A histidine on a target strand, flanked by valines and a leucine, marks this site on the bacterial enzyme 2,3,4,5-tetrahydropyridine-2,6-dicarboxylate N-acetyltransferase. All structures and binding effects described here are computed, and none is measured.

Target sequence: MIRADLNSIEIGSFTNIQDLSVLHVETSHPMKIGSHVSVGHRAILHGCTIEDKVLIGMGAIIMNGAKIGEGSVIGAGALVTENAVIPPRSLVIGFPGKIRRNVSDEELAQIESAAKSYAETAMGYFEA

Starting binder, a 64-residue minibinder: SRLMPKSLEEMREILEELAEEELEKRGGEILAVHEKETKDASIVTIVMRDKNGNIHILVMIRKN

Here is the predicted structure of the unmutated complex.
């Protein structure tokens, strides 16, 4: 049950969580995920805060207490460690993750557009 | 032999393995396993309690 235990997981509009990703919350670490976020396949999200327009690469791991700033990209297979604070518009790659550069305005627009397009396509399949 | 979608059964097996690995580290026990199919998604949820009494909820989702 996704509603399981009430307000422990909050997810914004136009956000997609792709196949086989795991959301793992615990009593002291709830999860908040913003709008226009894409979470790639097989990611593992612990009790973290993910701001709007973030892209989480496939297979990435986000640990408890991490905060991912708006418009950031977490690379495939990257690890964001406990309580890490990732500034807005950061590209994070590696295990453990390190900030490599900023995310450009054009890249940010692509992230937002892709998240919206994914949600609209899924709705069309179910309405047909 | 497989009237249920293979992916839902596989999802449960994978999530149960992850839960067991967490409990090896933390102690405790699984309290419940739930499977749910909606028009939009297949969902597996595991509720467990660690040795300190903390409740953990693991959710795995697959879009249909």
């Amino acid at each position: 049950m996704i509603r399981a235990d009430l307000n422990s997981i909050e997810i914004g509009s136009f956000t997609n969580i792709q196949d086989l990703s795991v959301l793992h919350v615990e009593t002291s670490h709830p999860m908040k995920i913003g709008s226009h976020v894409s979470v790639g396949h097989r990611a593992i999200l612990h009790g973290c805060t993910i701001e709007d327009k973030v892209l989480i690469g496939m297979g990435a791991i986000i640990m408890n207490g991490a905060k991912i700033g708006e418009g950031s990209v977490i690379g495939a297979g990257a690890l964001v460690t406990e309580n890490a604070v990732i500034p807005p518009r950061s590209l994070v790659i590696g295990f453990p993750g390190k900030i490599r550069r900023n995310v450009s305005d054009e890249e940010l627009a692509q992230i937002e557009s892709a998240a919206k397009s994914y949600a609209e396509t899924a709705m069309g399949y179910f309405e047909a | 032999s497989r009237l249920m979608p293979k992916s839902l059964e596989e999802m449960r097996e994978i999530l149960e393995e992850l839960a067991e690995e967490e409990l090896e580290k933390r102690g405790g026990e699984i309290l419940a396993v739930h499977e749910k199919e909606t028009k939009d998604a297949s969902i597996v949820t595991i509720v467990m309690r660690d040795k300190n009494g903390n409740i953990h909820i693991l959710v795995m989702i697959r879009k249909n």

The binder's third strand pairs with the target through backbone hydrogen bonds between Asp19 and Thr27 of the target. From the binder's first helix, Leu15 rests on target Val22 and Glu22 on that histidine, His24. Each trial makes swaps in the reference, the best binder so far, and is compared with it.

## Trial 1

Swapping lysine 36 to valine and asparagine 54 to lysine makes predicted binding worse. Binder Lys36 has no stable contact to lose, and Asn54 only grazes target Thr27. The variant cannot be placed reliably, and those sparse contacts do not explain why.

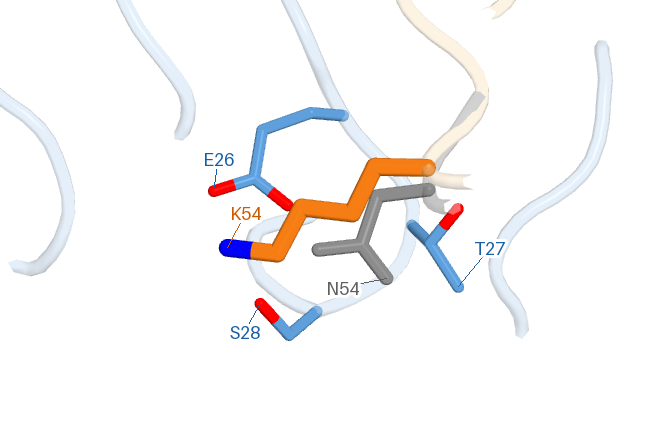
Asparagine 54 to lysine near target Glu26, Thr27 and Ser28, with the old side chain gray, the new one orange and target residues blue. These views use one predicted model apiece and draw its polar contacts as dashes; the discussion ignores those that don't recur across predictions.

## Trial 2

The model suggests that isoleucine 43 to tyrosine with asparagine 54 to tyrosine hinders recognition. Binder Ile43, on the second strand, lies against target Ile2 in the reference. Either ring might be too bulky, but the variant's placement is too uncertain to tell.

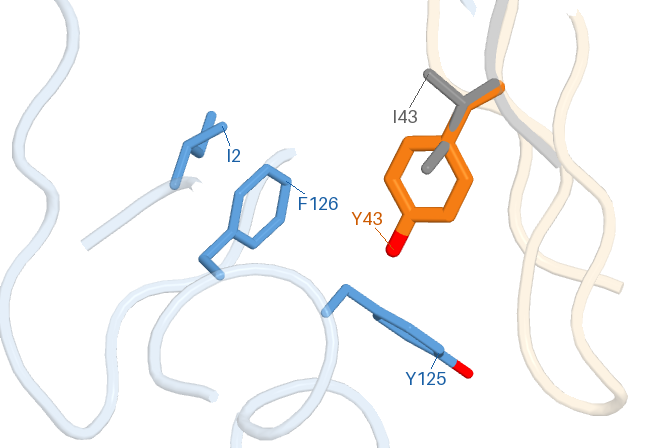
Isoleucine 43 to tyrosine, with target Ile2, Tyr125 and Phe126.

## Trial 3

With methionine 4 to aspartate and asparagine 54 to glutamate, predicted affinity increases. Binder loop position 4 has no lasting contact either way. Binder Glu54 lies against target Glu26 and Thr27 and hydrogen-bonds to Ser28, including its backbone. These bonds may outweigh the repulsion between glutamates, though neither swap is tested alone. Both enter the reference.

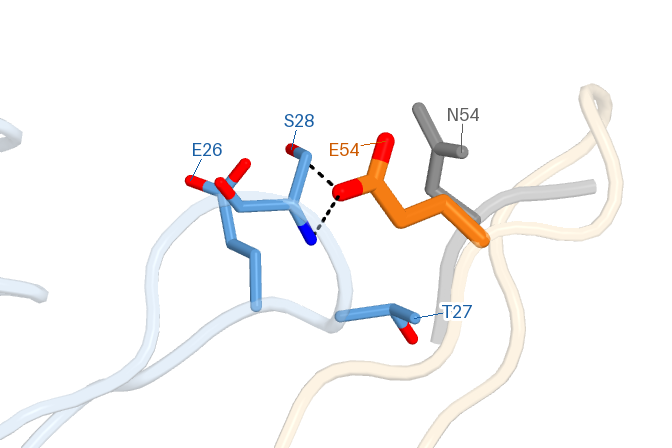
Asparagine 54 to glutamate, with target Glu26, Thr27 and Ser28.

## Trial 4

The variant with glutamate 22 to lysine, glutamate 54 to histidine and arginine 62 to histidine is predicted to engage far less strongly than the reference. No dependable complex emerges. The replaced side chains contact target His24, Ser28 and Asp19 respectively, so the damage could arise anywhere along the site.

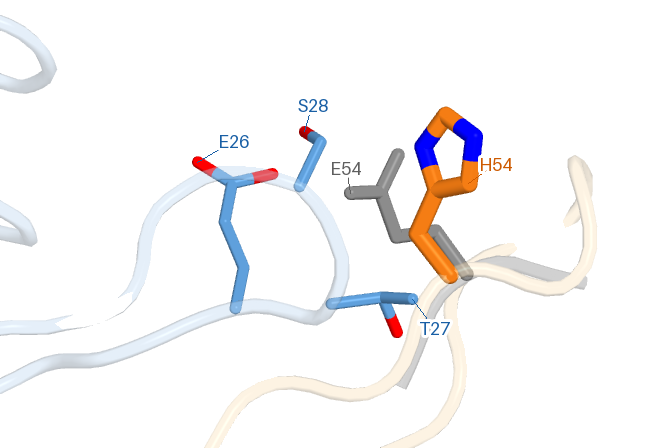
Glutamate 54 to histidine, with target Glu26, Thr27 and Ser28.

## Trial 5

Arginine 26 to tyrosine, leucine 58 to threonine and arginine 62 to alanine seem to hurt predicted binding badly. In the reference, binder Arg26 forms a salt bridge with target Glu26, while Leu58 covers target His24. The variant's position is unresolved; shedding two positive charges beside acidic target residues may contribute.

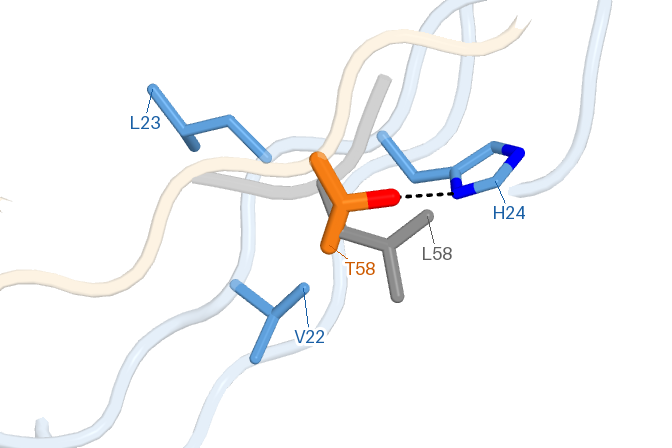
Leucine 58 to threonine, with target Val22, Leu23 and His24.

## Trial 6

Glutamate 22 to aspartate, isoleucine 55 to glutamine and isoleucine 61 to methionine make the binder a better predicted partner. The shorter binder Asp22 only brushes target His24. Binder Gln55 and Met61 keep the strand pairing, and the long, flexible methionine also reaches hydrophobic target Ile17 and Phe126. Binder Glu54 gains a hydrogen bond to the target Thr27 backbone, while Arg26 loses its salt bridge. Credit cannot be divided, and all three swaps carry forward.

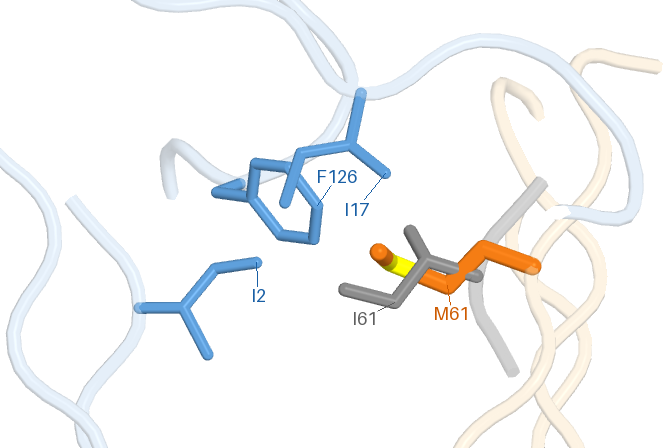
Isoleucine 61 to methionine, with target Ile2, Ile17 and Phe126.

## Trial 7

The model suggests that glutamate 54 to arginine with methionine 60 to phenylalanine greatly hinders recognition, leaving no trustworthy arrangement. Binder Met60 normally covers target Leu20 and Val22. Arginine might seem a match for target Glu26, but it cannot accept hydrogen bonds from the neighboring backbone as glutamate can.

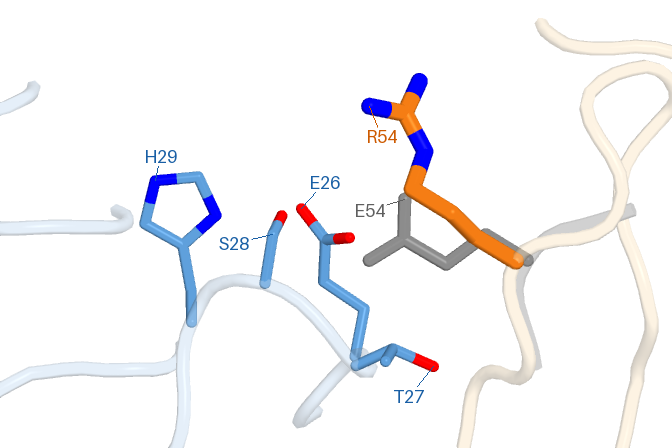
Glutamate 54 to arginine, with target Glu26, Thr27, Ser28 and His29.

## Trial 8

After aspartate 40 to leucine, glutamate 54 to leucine and arginine 62 to serine, predicted affinity decreases. Binder loop position 40 only skims the target either way. Binder Leu54 touches target Thr27 but loses glutamate's hydrogen bonds, and the short Ser62 gives up packing against target Asp19 and Leu20. Either loss could matter.

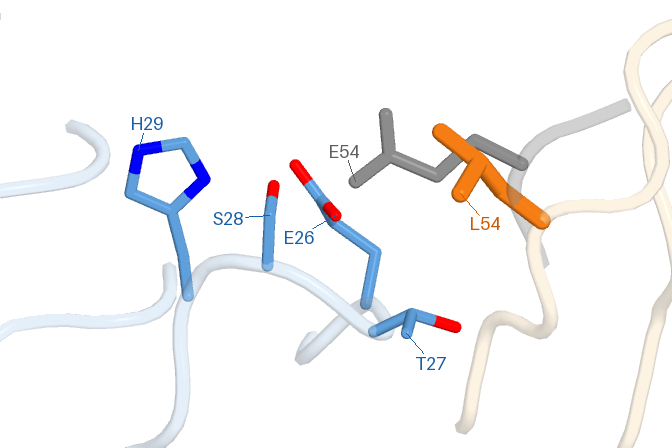
Glutamate 54 to leucine, with target Glu26, Thr27, Ser28 and His29.

## Trial 9

The variant with histidine 34 to aspartate, valine 47 to tyrosine and leucine 58 to tyrosine is predicted to engage far more strongly than the reference. Binder position 34 stays out of contact, and Tyr47 just reaches target Asp5. Binder Tyr58 keeps the packing against target His24 and adds a hydrogen bond, which leucine's side chain cannot offer.

Elsewhere, binder Leu18 meets target Ile44 and the Arg26 salt bridge returns, while binder Ala41 leaves target Tyr125. No swap is isolated, and all three join the reference.

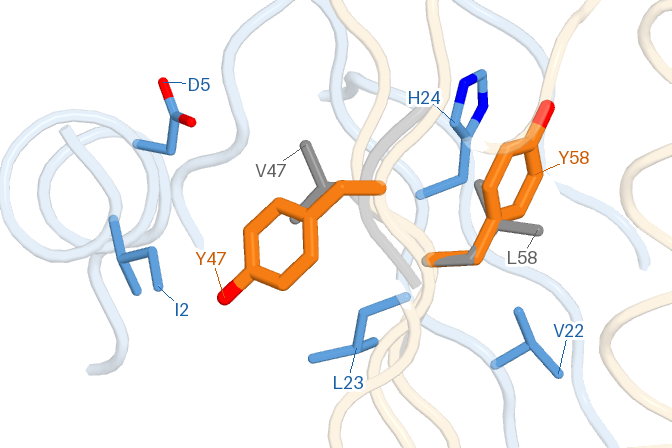
Leucine 58 to tyrosine and valine 47 to tyrosine, with target Ile2, Asp5, Val22, Leu23 and His24.

## Trial 10

Arginine 2 to lysine with arginine 26 to glutamate seems to hurt predicted binding. Binder position 2 makes no lasting contact in either form. Reversing the charge at binder position 26 removes the salt bridge to target Glu26, a plausible cost despite closer packing of binder Tyr47 against target Asp5.

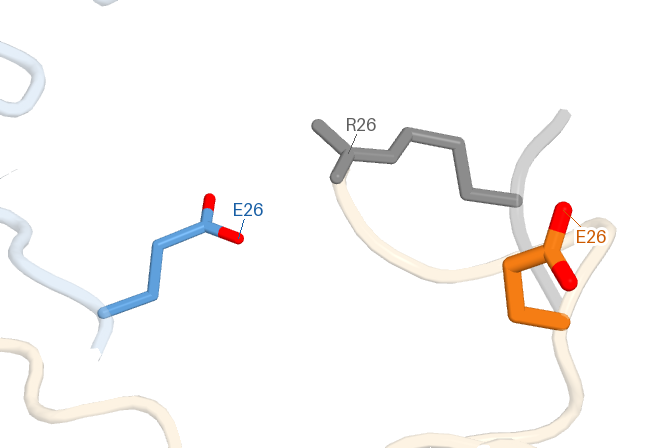
Arginine 26 to glutamate, with target Glu26.

## Trial 11

Aspartate 22 to glutamate, tyrosine 47 to valine and arginine 62 to glutamate make predicted binding much worse. Binder Glu22 still only brushes target His24, and Val47 meets target Ile2. Binder Glu62 puts a negative charge beside target Asp19, probably repelling it. The binder shifts, losing contacts from its Leu3, Pro5 and Leu18.

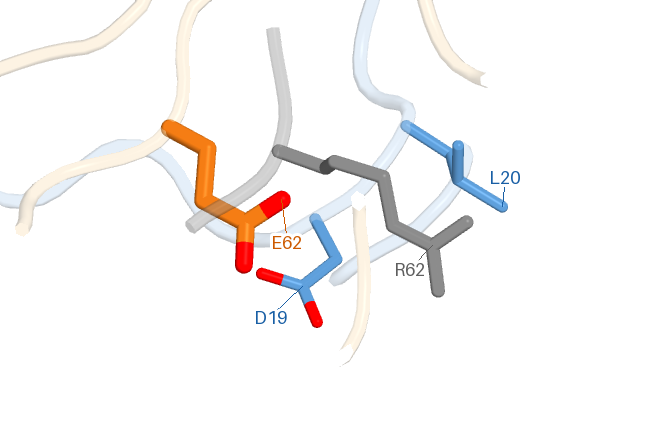
Arginine 62 to glutamate, with target Asp19 and Leu20.

## Trial 12

The model suggests that arginine 26 to phenylalanine with histidine 56 to phenylalanine severely hinders recognition. Binder His56 normally hydrogen-bonds to target His24 and lies against target Glu26. Phenylalanine can supply neither that bond nor arginine's salt bridge, which may be why no clear binding mode appears.

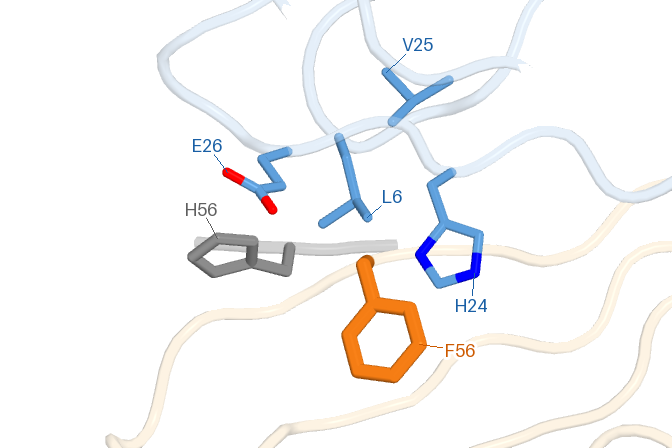
Histidine 56 to phenylalanine, with target Leu6, His24, Val25 and Glu26.

## Trial 13

With leucine 15 to alanine, arginine 26 to lysine and tyrosine 58 to phenylalanine, predicted affinity falls sharply. Binder Ala15 no longer reaches target Val22, and Lys26 forms no salt bridge. Binder Phe58 covers target Val22 and His24 but lacks the hydroxyl for hydrogen bonding. Binder Leu18 also loses its packing, so even conservative swaps accompany widespread losses.

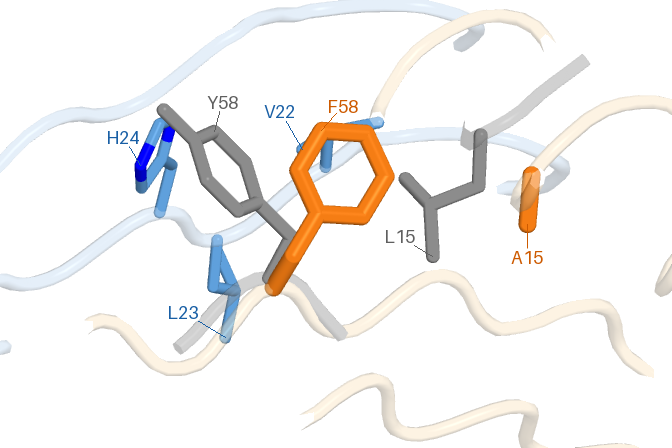
Tyrosine 58 to phenylalanine and leucine 15 to alanine, with target Val22, Leu23 and His24.

## Trial 14

The variant with leucine 3 to tryptophan, aspartate 4 to tryptophan and aspartate 22 to glutamine is predicted to engage far less strongly than the reference. Binder Trp4 gains packing against target Leu20, His41 and Arg42, but position 3 loses its backbone hydrogen bond to that arginine. Binder Gln22 makes no stable contact, and Leu18 leaves target Val22 and Ile44. The large rings may displace the helix.

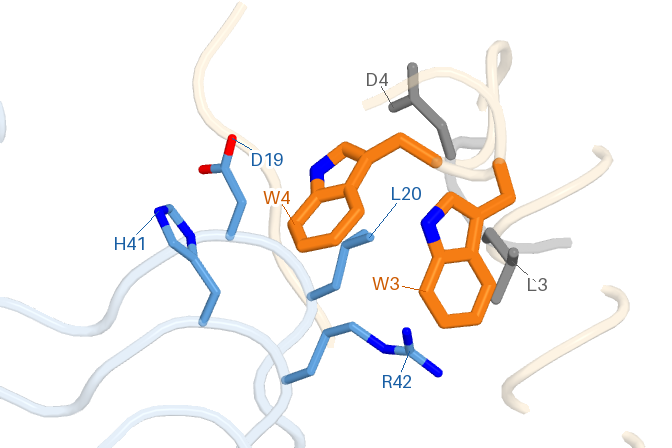
Aspartate 4 to tryptophan and leucine 3 to tryptophan, with target Asp19, Leu20, His41 and Arg42.

## Trial 15

Isoleucine 57 to valine with methionine 60 to phenylalanine seems to hurt predicted binding. Binder Val57, one carbon smaller, keeps its hold on target Val25 but loses target Asp5. Binder Phe60 covers target Leu20 and Val22 as methionine does, while binder Arg62 loses its packing against target Asp19. The fit may simply be looser.

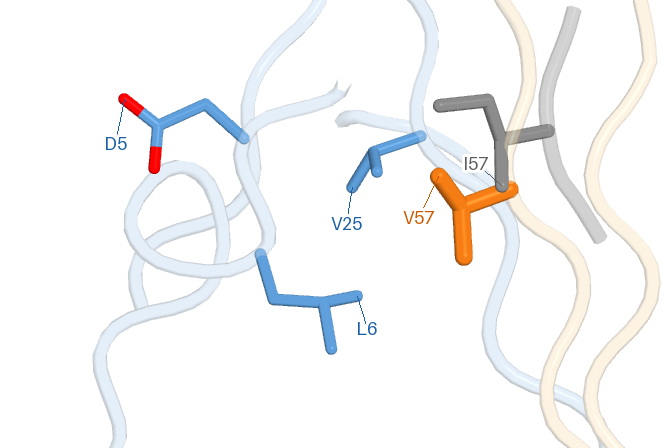
Isoleucine 57 to valine, with target Asp5, Leu6 and Val25.

## Trial 16

Glutamate 54 to leucine, valine 59 to isoleucine and methionine 60 to glutamine make predicted binding much worse. Binder Leu54 again forfeits the hydrogen bonds, while Ile59 keeps the backbone pairing with target Leu23. Binder Gln60 bonds to the target Leu20 backbone but brings a polar group onto a hydrophobic patch. Contacts from binder Leu3, Pro5 and Arg26 also disappear.

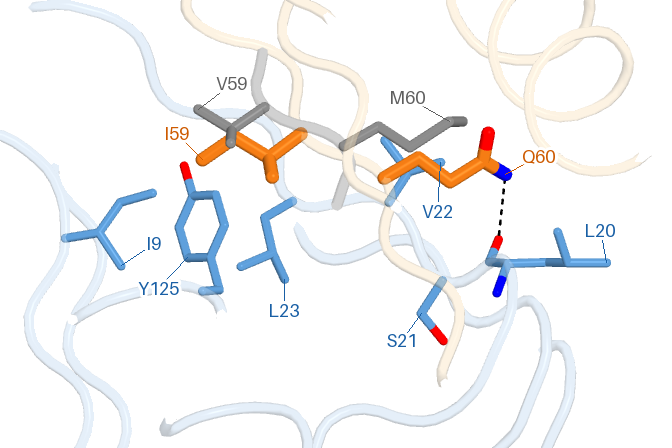
Valine 59 to isoleucine and methionine 60 to glutamine, with target Leu20, Ser21, Val22 and Leu23.

## Trial 17

The model suggests that leucine 18 to asparagine, arginine 26 to lysine and tyrosine 47 to methionine strongly hinder recognition. Polar binder Asn18 loses target Ile44 and scarcely meets target Val22, probably a poor match for that greasy surface. Binder Lys26 again makes no salt bridge, and Met47 has no lasting contact.

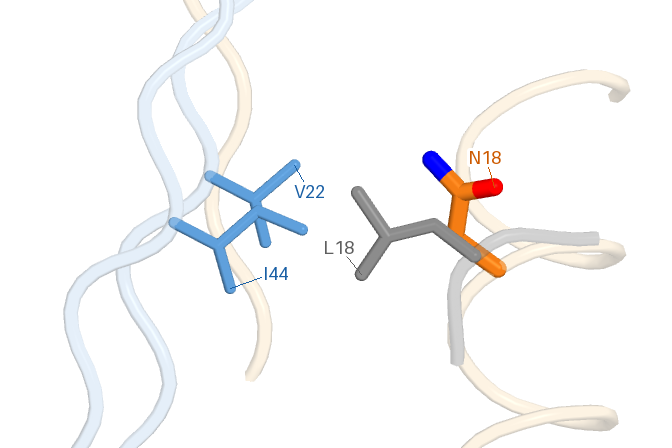
Leucine 18 to asparagine, with target Val22 and Ile44.

## What the target wants

The best design comes from trial 9 and retains the swaps from trials 3 and 6. It is predicted to bind far better than the start, with a confidently modelled interface.

Final binder: SRLDPKSLEEMREILEELAEEDLEKRGGEILAVDEKETKDASIVTIYMRDKNGEQHIYVMMRKN

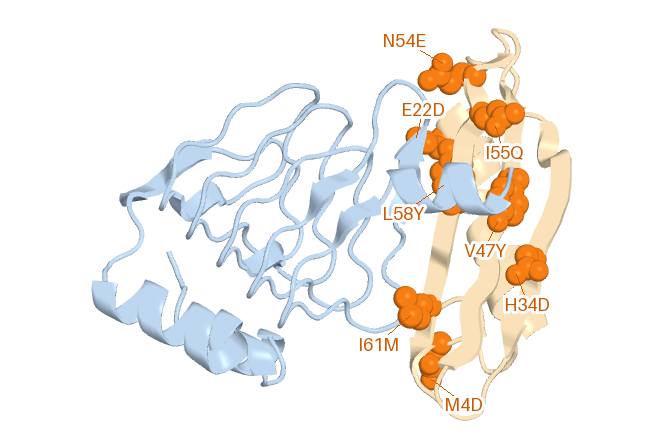
The whole final complex, with the target pale blue, the binder pale orange and side chains that differ from the start as orange spheres.

Because swaps always come in groups, single-position preferences are inferences. The predictions favor a binder strand spanning positions 54 to 63, paired with the target backbone. Around target His24, they favor rings that both pack and hydrogen-bond: binder His56 and Tyr58. Target Leu20, Val22, Val25 and Ile44 suit hydrophobic partners, here binder Pro5, Leu15, Leu18, Ile57 and Met60. Binder Glu54 supplies hydrogen bonds to target Thr27 and Ser28, while binder Arg26 and Arg62 complement target Glu26 and Asp19.

The predictions disfavor acids in place of those arginines, lysine at binder position 26, and any tested replacement for Glu54. They also argue against removing the polar groups facing target His24, putting small or polar side chains on the hydrophobic patch, and crowding the binder's opening loop with tryptophans.